Researcher: A tryptophan sits next to the C-terminal residue of our target, Group-specific protein, facing a 70-residue minibinder.

The target sequence is: MKAAVKHNISDFKDYLKSNDIYMEENIDENDGSVHFSVGLETEAGAKIQLIAAFQNEHPTVDIYCFNVAHVPDATSTNDILHVINELNTSYRFAKFTLNKQNAIDISTSLAFSEPNFNPALVFEHTRMLYKLANDEYKNLMKVIWA

The starting binder is: MSFFDRFSPEEVERQAPVMIEVVSEGVPDERGRRRAIRNIEELLDWNYQNNGALSEEVEAALEDLLDRLR

Predicted complex (target, then binder):
Amino acid sequence: MKAAVKHNISDFKDYLKSNDIYMEENIDENDGSVHFSVGLETEAGAKIQLIAAFQNEHPTVDIYCFNVAHVPDATSTNDILHVINELNTSYRFAKFTLNKQNAIDISTSLAFSEPNFNPALVFEHTRMLYKLANDEYKNLMKVIWA
Amino acid sequence: MSFFDRFSPEEVERQAPVMIEVVSEGVPDERGRRRAIRNIEELLDWNYQNNGALSEEVEAALEDLLDRLR
């Protein structure tokens, strides 16, 4: 892990503490990378996971909202991929994807120059993904259920 | 082995009104109608297997919607 990334992680931890924000720090056993996570519920009761994941060798943070919606086998994959494509054309800083467990996730990434890490921007985009999960849930359910 | 078994009863009760709303707004075609019927039938069967976890209002709305679709 580069020293700049270690500093960015320390700054993000200080930001969370200073703002009374809970996210659990985790270290990946395979590559030593650090991510922060919290489990939340959406307004419709979907249990989601928000993650801010720091890359080891670049000051890039990958941000995820996992499990926004689950897709039953009865739903056409083509139908769900069509609505996903429509959503992805509507958002500049968010990517909707269907994962291998047939759940829909939202993600984005922030790349910083080494002296210009902004922990508030990381958290702001984390919150944005949670907002999108809430805002788009009904549109996803229209394709899933009907 | 219902799709709904992946969720707690509380989760299903919170999701069912959204299913009712989106199906009630209309289904796109005959394939959508059959999919909606199957999904509602599966949810009602899940409700029976889970001691009527859904409220009477939600269960009645699902049954009415199913009758309209069939």

Modeller: That is Trp145. Residues we discuss below position 40 are the binder's, and the rest are the target's. All structures and binding outcomes here are computed, not measured. Each trial modifies the best design so far, called the reference.

Researcher: With phenylalanine 3 to asparagine, arginine 6 to lysine and arginine 35 to isoleucine, is the complex more or less stable?

Modeller: Far less stable, by prediction. In the reference, Phe3 rests against the target's His70, Val71, Pro72 and Trp145, Arg6 meets His70, and Arg35 forms a salt bridge with Asp79. The variant cannot be placed reliably, and no single substitution can be blamed.

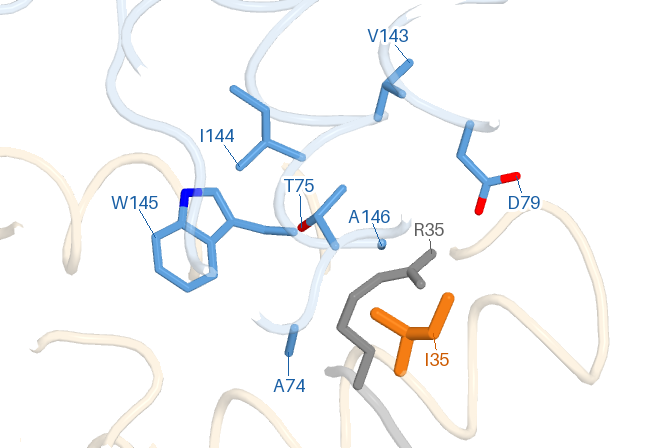
Arginine 35 to isoleucine near target Asp79 and Ala146, with the old side chain gray, the new orange and target residues blue. Dashes in these pictures mark polar contacts in a single prediction; only those that persist from model to model count as bonds in the text.

Researcher: Would asparagine 39 to aspartate beat the reference?

Modeller: It is predicted to fall short. Both side chains touch the target's Trp145, but only asparagine hydrogen-bonds to its backbone. Aspartate has no amide to donate that bond, a likely reason.

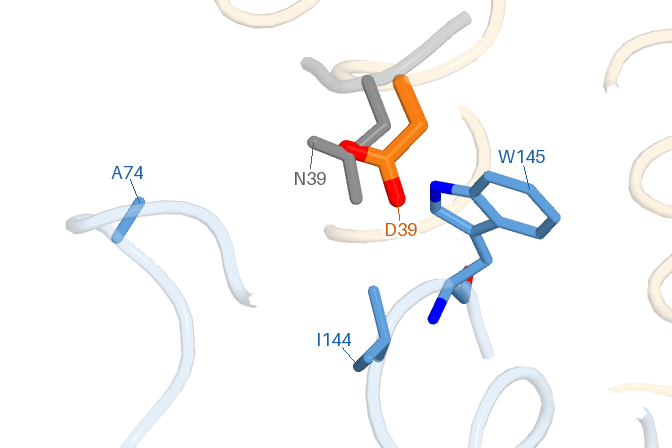
Asparagine 39 to aspartate, beside target Ile144 and Trp145.

Researcher: How does binding shift with valine 23 to phenylalanine?

Modeller: It is expected to weaken greatly. Valine only grazes the target's end, whereas the ring lies against Trp145. However, the binder's Val22 loses Lys138 and Pro28 loses Ala146, suggesting that the bulk displaces its neighbours.

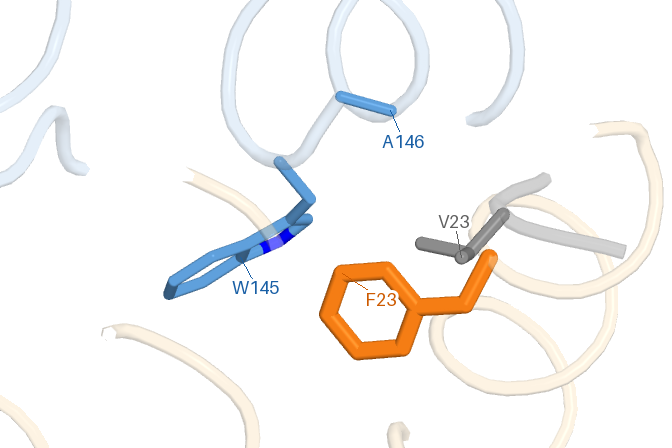
Valine 23 to phenylalanine, near target Trp145 and Ala146.

Researcher: How does valine 22 to alanine alter recognition?

Modeller: Predicted recognition worsens. From the first helix, valine reaches the target's Lys138, Met141, Lys142 and Trp145. Alanine keeps only Met141 and Lys142, probably leaving this patch underfilled.

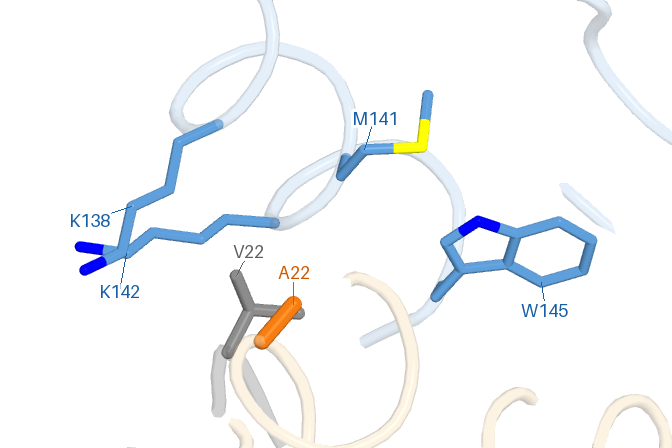
Valine 22 to alanine, among target Lys138, Met141, Lys142 and Trp145.

Researcher: What do proline 28 to alanine, arginine 35 to lysine and asparagine 39 to histidine do to stability?

Modeller: The modelled complex is more stable, and this becomes the reference. Ala28, in a loop, largely releases the target's Ala146. Lys35 lacks arginine's Asp79 salt bridge here and hydrogen-bonds to the backbone of Val143 instead of Ala146. His39 drops the backbone bond but touches Pro72 as well as Trp145, while the binder's Arg38 gains Asp73 and Thr75. The credit cannot be divided among the substitutions.

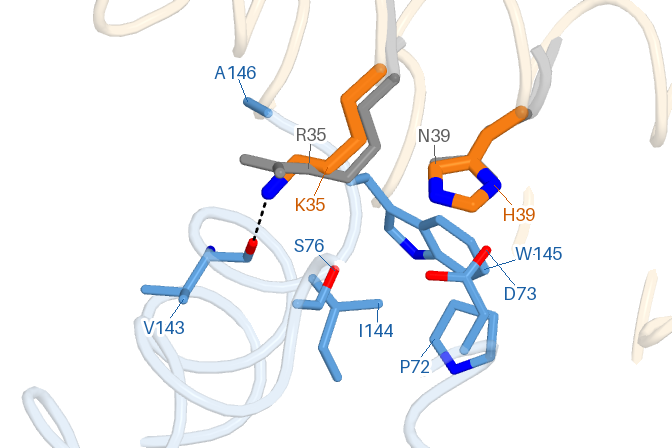
Arginine 35 to lysine and asparagine 39 to histidine, near target Pro72, Val143 and Trp145.

Researcher: Would arginine 31 to histidine outdo that design?

Modeller: Yes, the prediction is better, so it is carried forward. On the second helix, a salt bridge to the target's Asp79 becomes a hydrogen bond plus packing, so the compact ring may fit better. The binder's Gln15 also gains bonds to the backbones of Ala44 and Gly45.

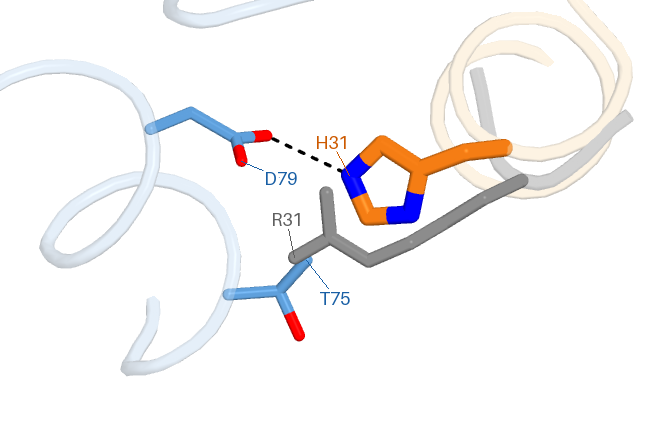
Arginine 31 to histidine, beside target Thr75 and Asp79.

Researcher: Which way does proline 17 to arginine move binding?

Modeller: Predicted binding strengthens greatly, making this the reference. Neither residue keeps contact with the target, but the binder's Arg14 trades its Glu41 salt bridge for hydrogen bonds to Tyr137 and the Ala44 backbone, and leaves the like-charged Lys47. Proline disrupts helices, so replacing it may let the first helix position Arg14 better.

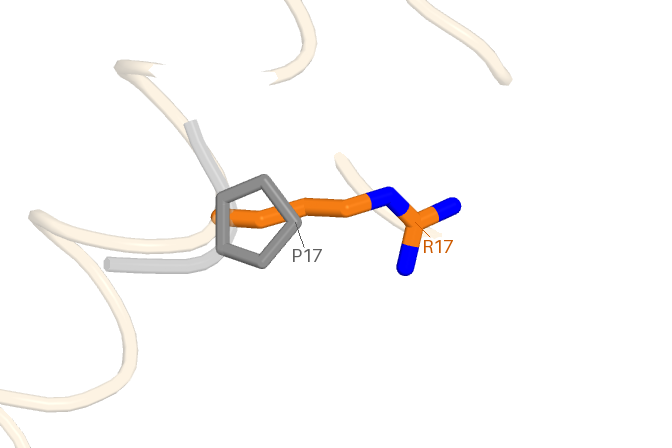
Proline 17 to arginine, with no target residue close enough to draw.

Researcher: What happens to recognition with arginine 14 to glutamine, glutamine 15 to leucine and lysine 35 to arginine?

Modeller: It worsens sharply in the model. Gln14 loses the bonds to the target's Ala44 and Tyr137, and Leu15 merely brushes Tyr137. Position 35 lets go of Asp79 and Val143, and the binder's His31 loses Asp79 too. Both helices lose contacts, so the cause isn't isolated.

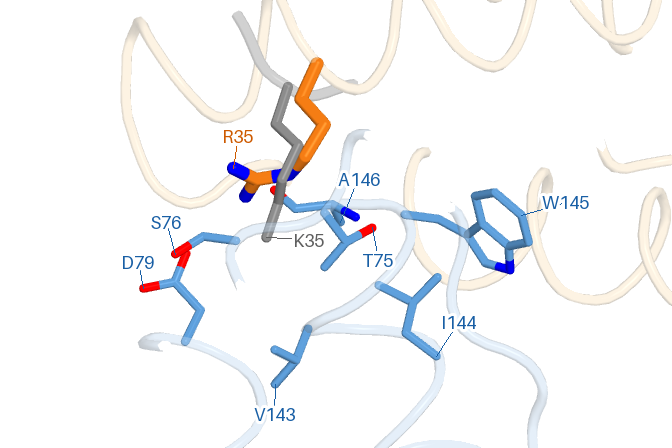
Lysine 35 to arginine, near target Asp79, Val143 and Ala146.

Researcher: Does glutamate 25 to leucine make the complex more or less stable?

Modeller: Less stable, as computed. Glutamate pairs with the target's Lys138 and Lys142, whereas leucine makes no lasting contact. Those lysines appear to favor a negative partner.

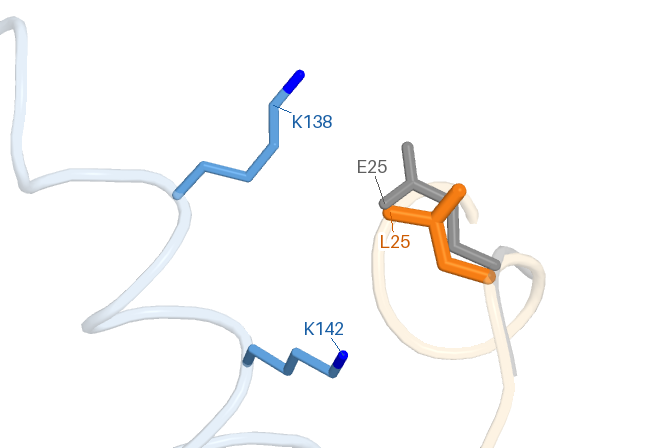
Glutamate 25 to leucine, facing target Lys138 and Lys142.

Researcher: Would methionine 19 to arginine, alanine 36 to phenylalanine and arginine 38 to lysine together beat the reference?

Modeller: They are predicted to fall far short. In the reference, Met19 lies on the target's Trp145, Ala36 meets Ala146, and Arg38 pairs with Asp73. No dependable arrangement emerges for the variant, so misplaced charge at 19 and crowding at 36 are only guesses.

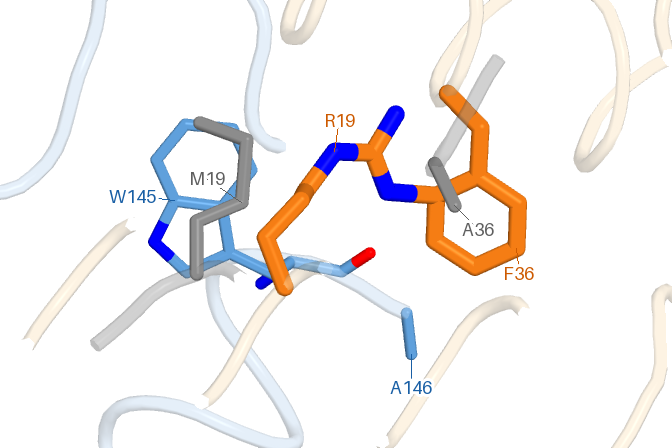
Alanine 36 to phenylalanine and methionine 19 to arginine, near target Trp145 and Ala146.

Researcher: How does binding respond to valine 18 to glutamine, valine 23 to tryptophan and alanine 36 to lysine?

Modeller: It is expected to weaken severely. Val18 normally covers the target's Tyr137 and Met141, while Val23 and Ala36 sit by its C-terminus. Added polarity or bulk could be responsible, but the variant's placement is too uncertain to tell.

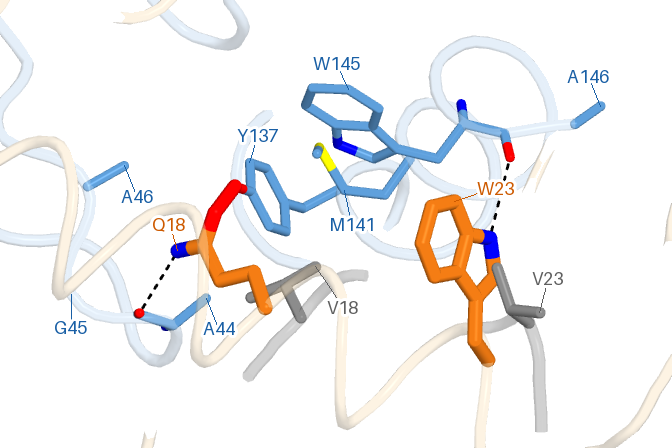
Valine 18 to glutamine and valine 23 to tryptophan, near target Tyr137, Met141 and Trp145.

Researcher: How does alanine 36 to arginine alone affect recognition?

Modeller: Modelled recognition becomes much worse. Alanine tucks against the target's Ala146, which arginine hardly touches, and the binder's distant Arg14 loses its Ala44 and Tyr137 bonds. A long side chain here may shift the whole binder.

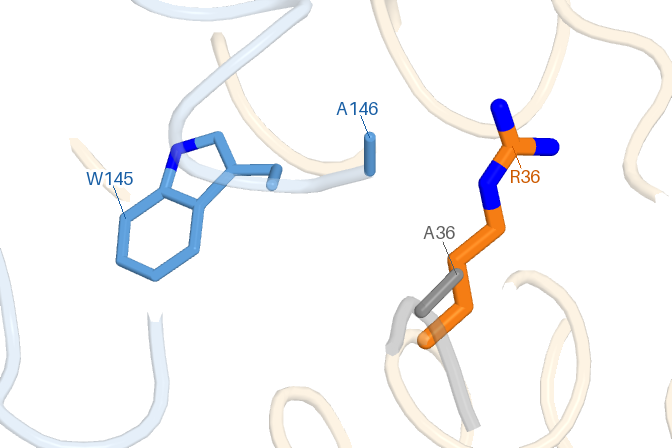
Alanine 36 to arginine, beside target Trp145 and Ala146.

Researcher: With phenylalanine 3 to leucine, does the complex gain or lose stability?

Modeller: It loses a great deal, by prediction. In the N-terminal loop, leucine retains the target's His70 and Pro72 but misses Val71 and Trp145. Being hydrophobic seems insufficient without the ring's breadth.

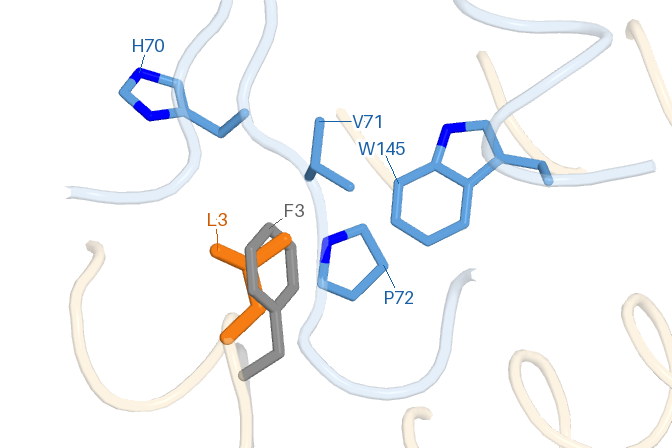
Phenylalanine 3 to leucine, among target His70, Val71, Pro72 and Trp145.

Researcher: Would phenylalanine 4 to lysine surpass the reference?

Modeller: No, predicted binding is far weaker. Phenylalanine leans on the target's Trp145, while lysine finds no steady partner, and the binder's Phe3 loses Trp145 too. The two rings probably cover the tryptophan together.

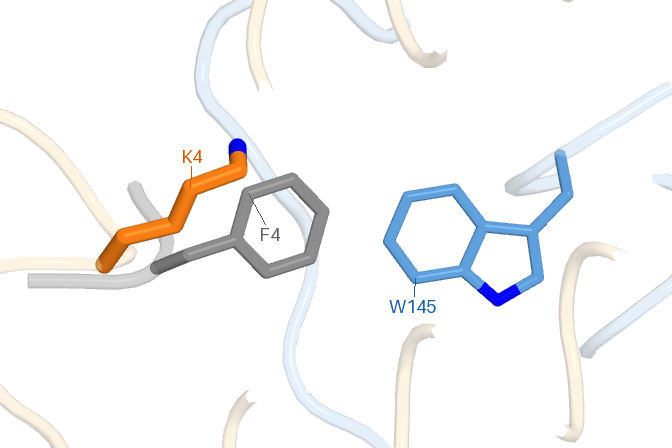
Phenylalanine 4 to lysine, near target Trp145.

Researcher: How does binding shift with phenylalanine 7 to lysine?

Modeller: It weakens in the prediction. The ring rests on the target's His70, which lysine only skims, so a flat, uncharged surface probably suits that histidine better.

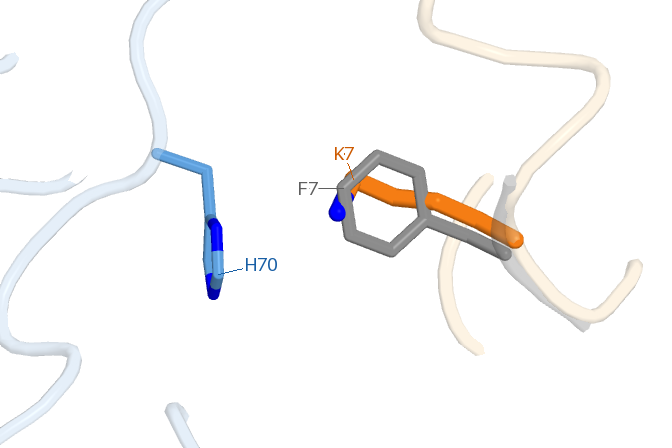
Phenylalanine 7 to lysine, beside target His70.

Researcher: What does glutamate 25 to threonine do to recognition?

Modeller: Computed recognition worsens. Threonine hydrogen-bonds to the target's Lys142, but the salt bridges to it and Lys138 disappear. Taken with the leucine trial, this suggests that charge and reach matter beyond polarity.

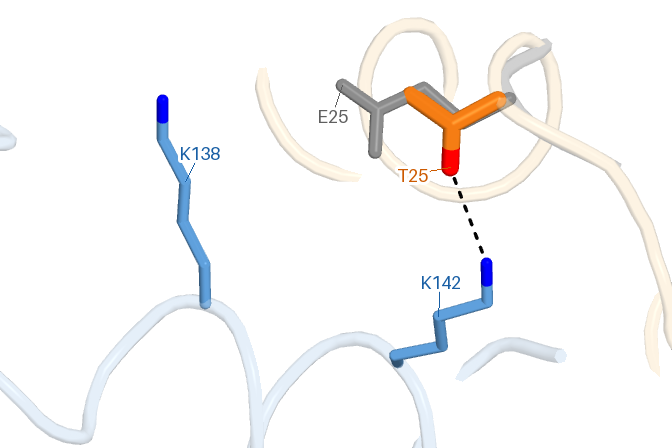
Glutamate 25 to threonine, facing target Lys138 and Lys142.

Researcher: Is the complex more or less stable with phenylalanine 4 to tryptophan?

Modeller: About equally stable in the model, so the reference stays. Either ring lies against the target's Trp145, suggesting room for different aromatics.

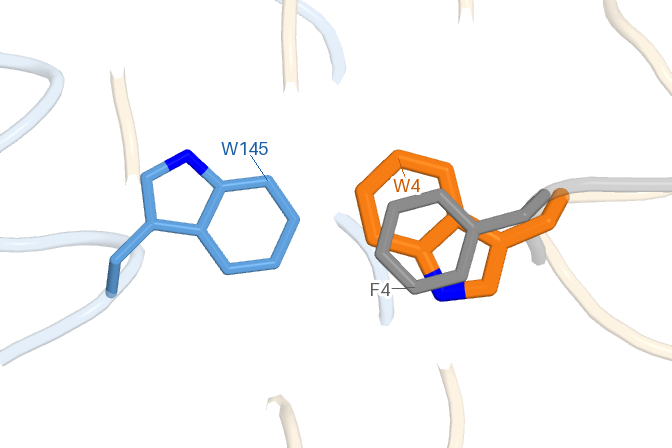
Phenylalanine 4 to tryptophan, beside target Trp145.

Researcher: Would arginine 38 to glutamate beat the reference?

Modeller: They are predicted to be about even, and arginine stays. Glutamate gives up the salt bridge to the target's Asp73 and finds no replacement, though the binder's Lys35 picks up Thr75. That bridge seems dispensable.

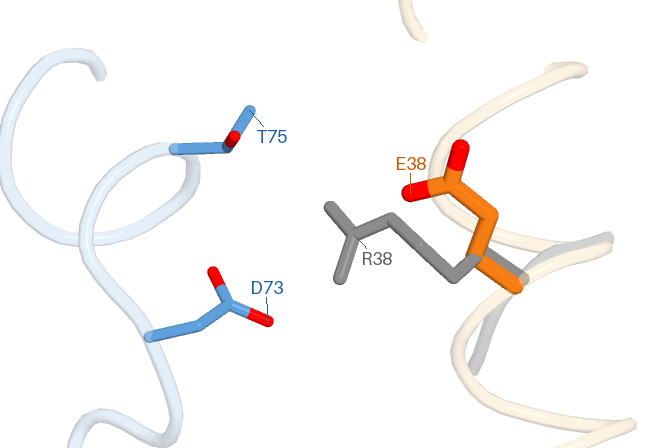
Arginine 38 to glutamate, near target Asp73 and Thr75.

Researcher: Which design is best overall?

Modeller: The one combining proline 17 to arginine, proline 28 to alanine, arginine 31 to histidine, arginine 35 to lysine and asparagine 39 to histidine. It is predicted to bind far better than the start, with a confidently modelled interface.

Its sequence is: MSFFDRFSPEEVERQARVMIEVVSEGVADEHGRRKAIRHIEELLDWNYQNNGALSEEVEAALEDLLDRLR

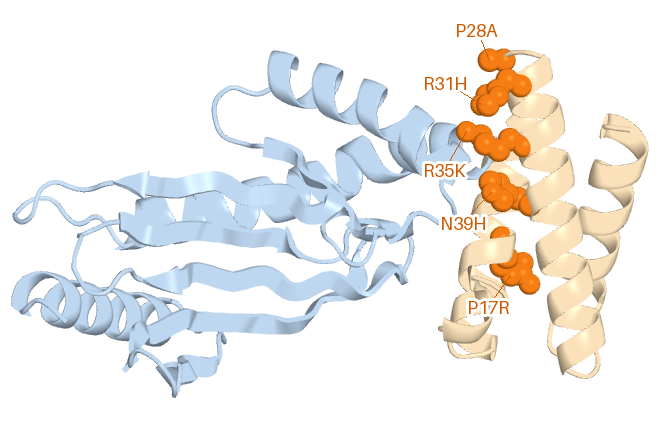
The whole final complex, with the target pale blue, the binder pale orange and side chains differing from the start as orange spheres.

Researcher: What does this target want from a binder?

Modeller: The predictions favor a hydrophobic surround for its Trp145, supplied by the binder's Phe3, an aromatic at 4, Met19 and Val22, with Phe7 against His70 and Val18 over Tyr137 and Met141. They favor glutamate at 25 for the target's lysines, histidine at 31 for Asp79, and arginine over proline at 17, apparently to seat Arg14 against Ala44 and Tyr137. Lys35 and His39 hold the target's C-terminal backbone, though their benefit is seen only in combination.

They argue against bulk at binder positions 23 and 36, smaller side chains at 3 and 22, lysine in place of the rings at 4 and 7, aspartate at 39, and losing the negative charge at 25.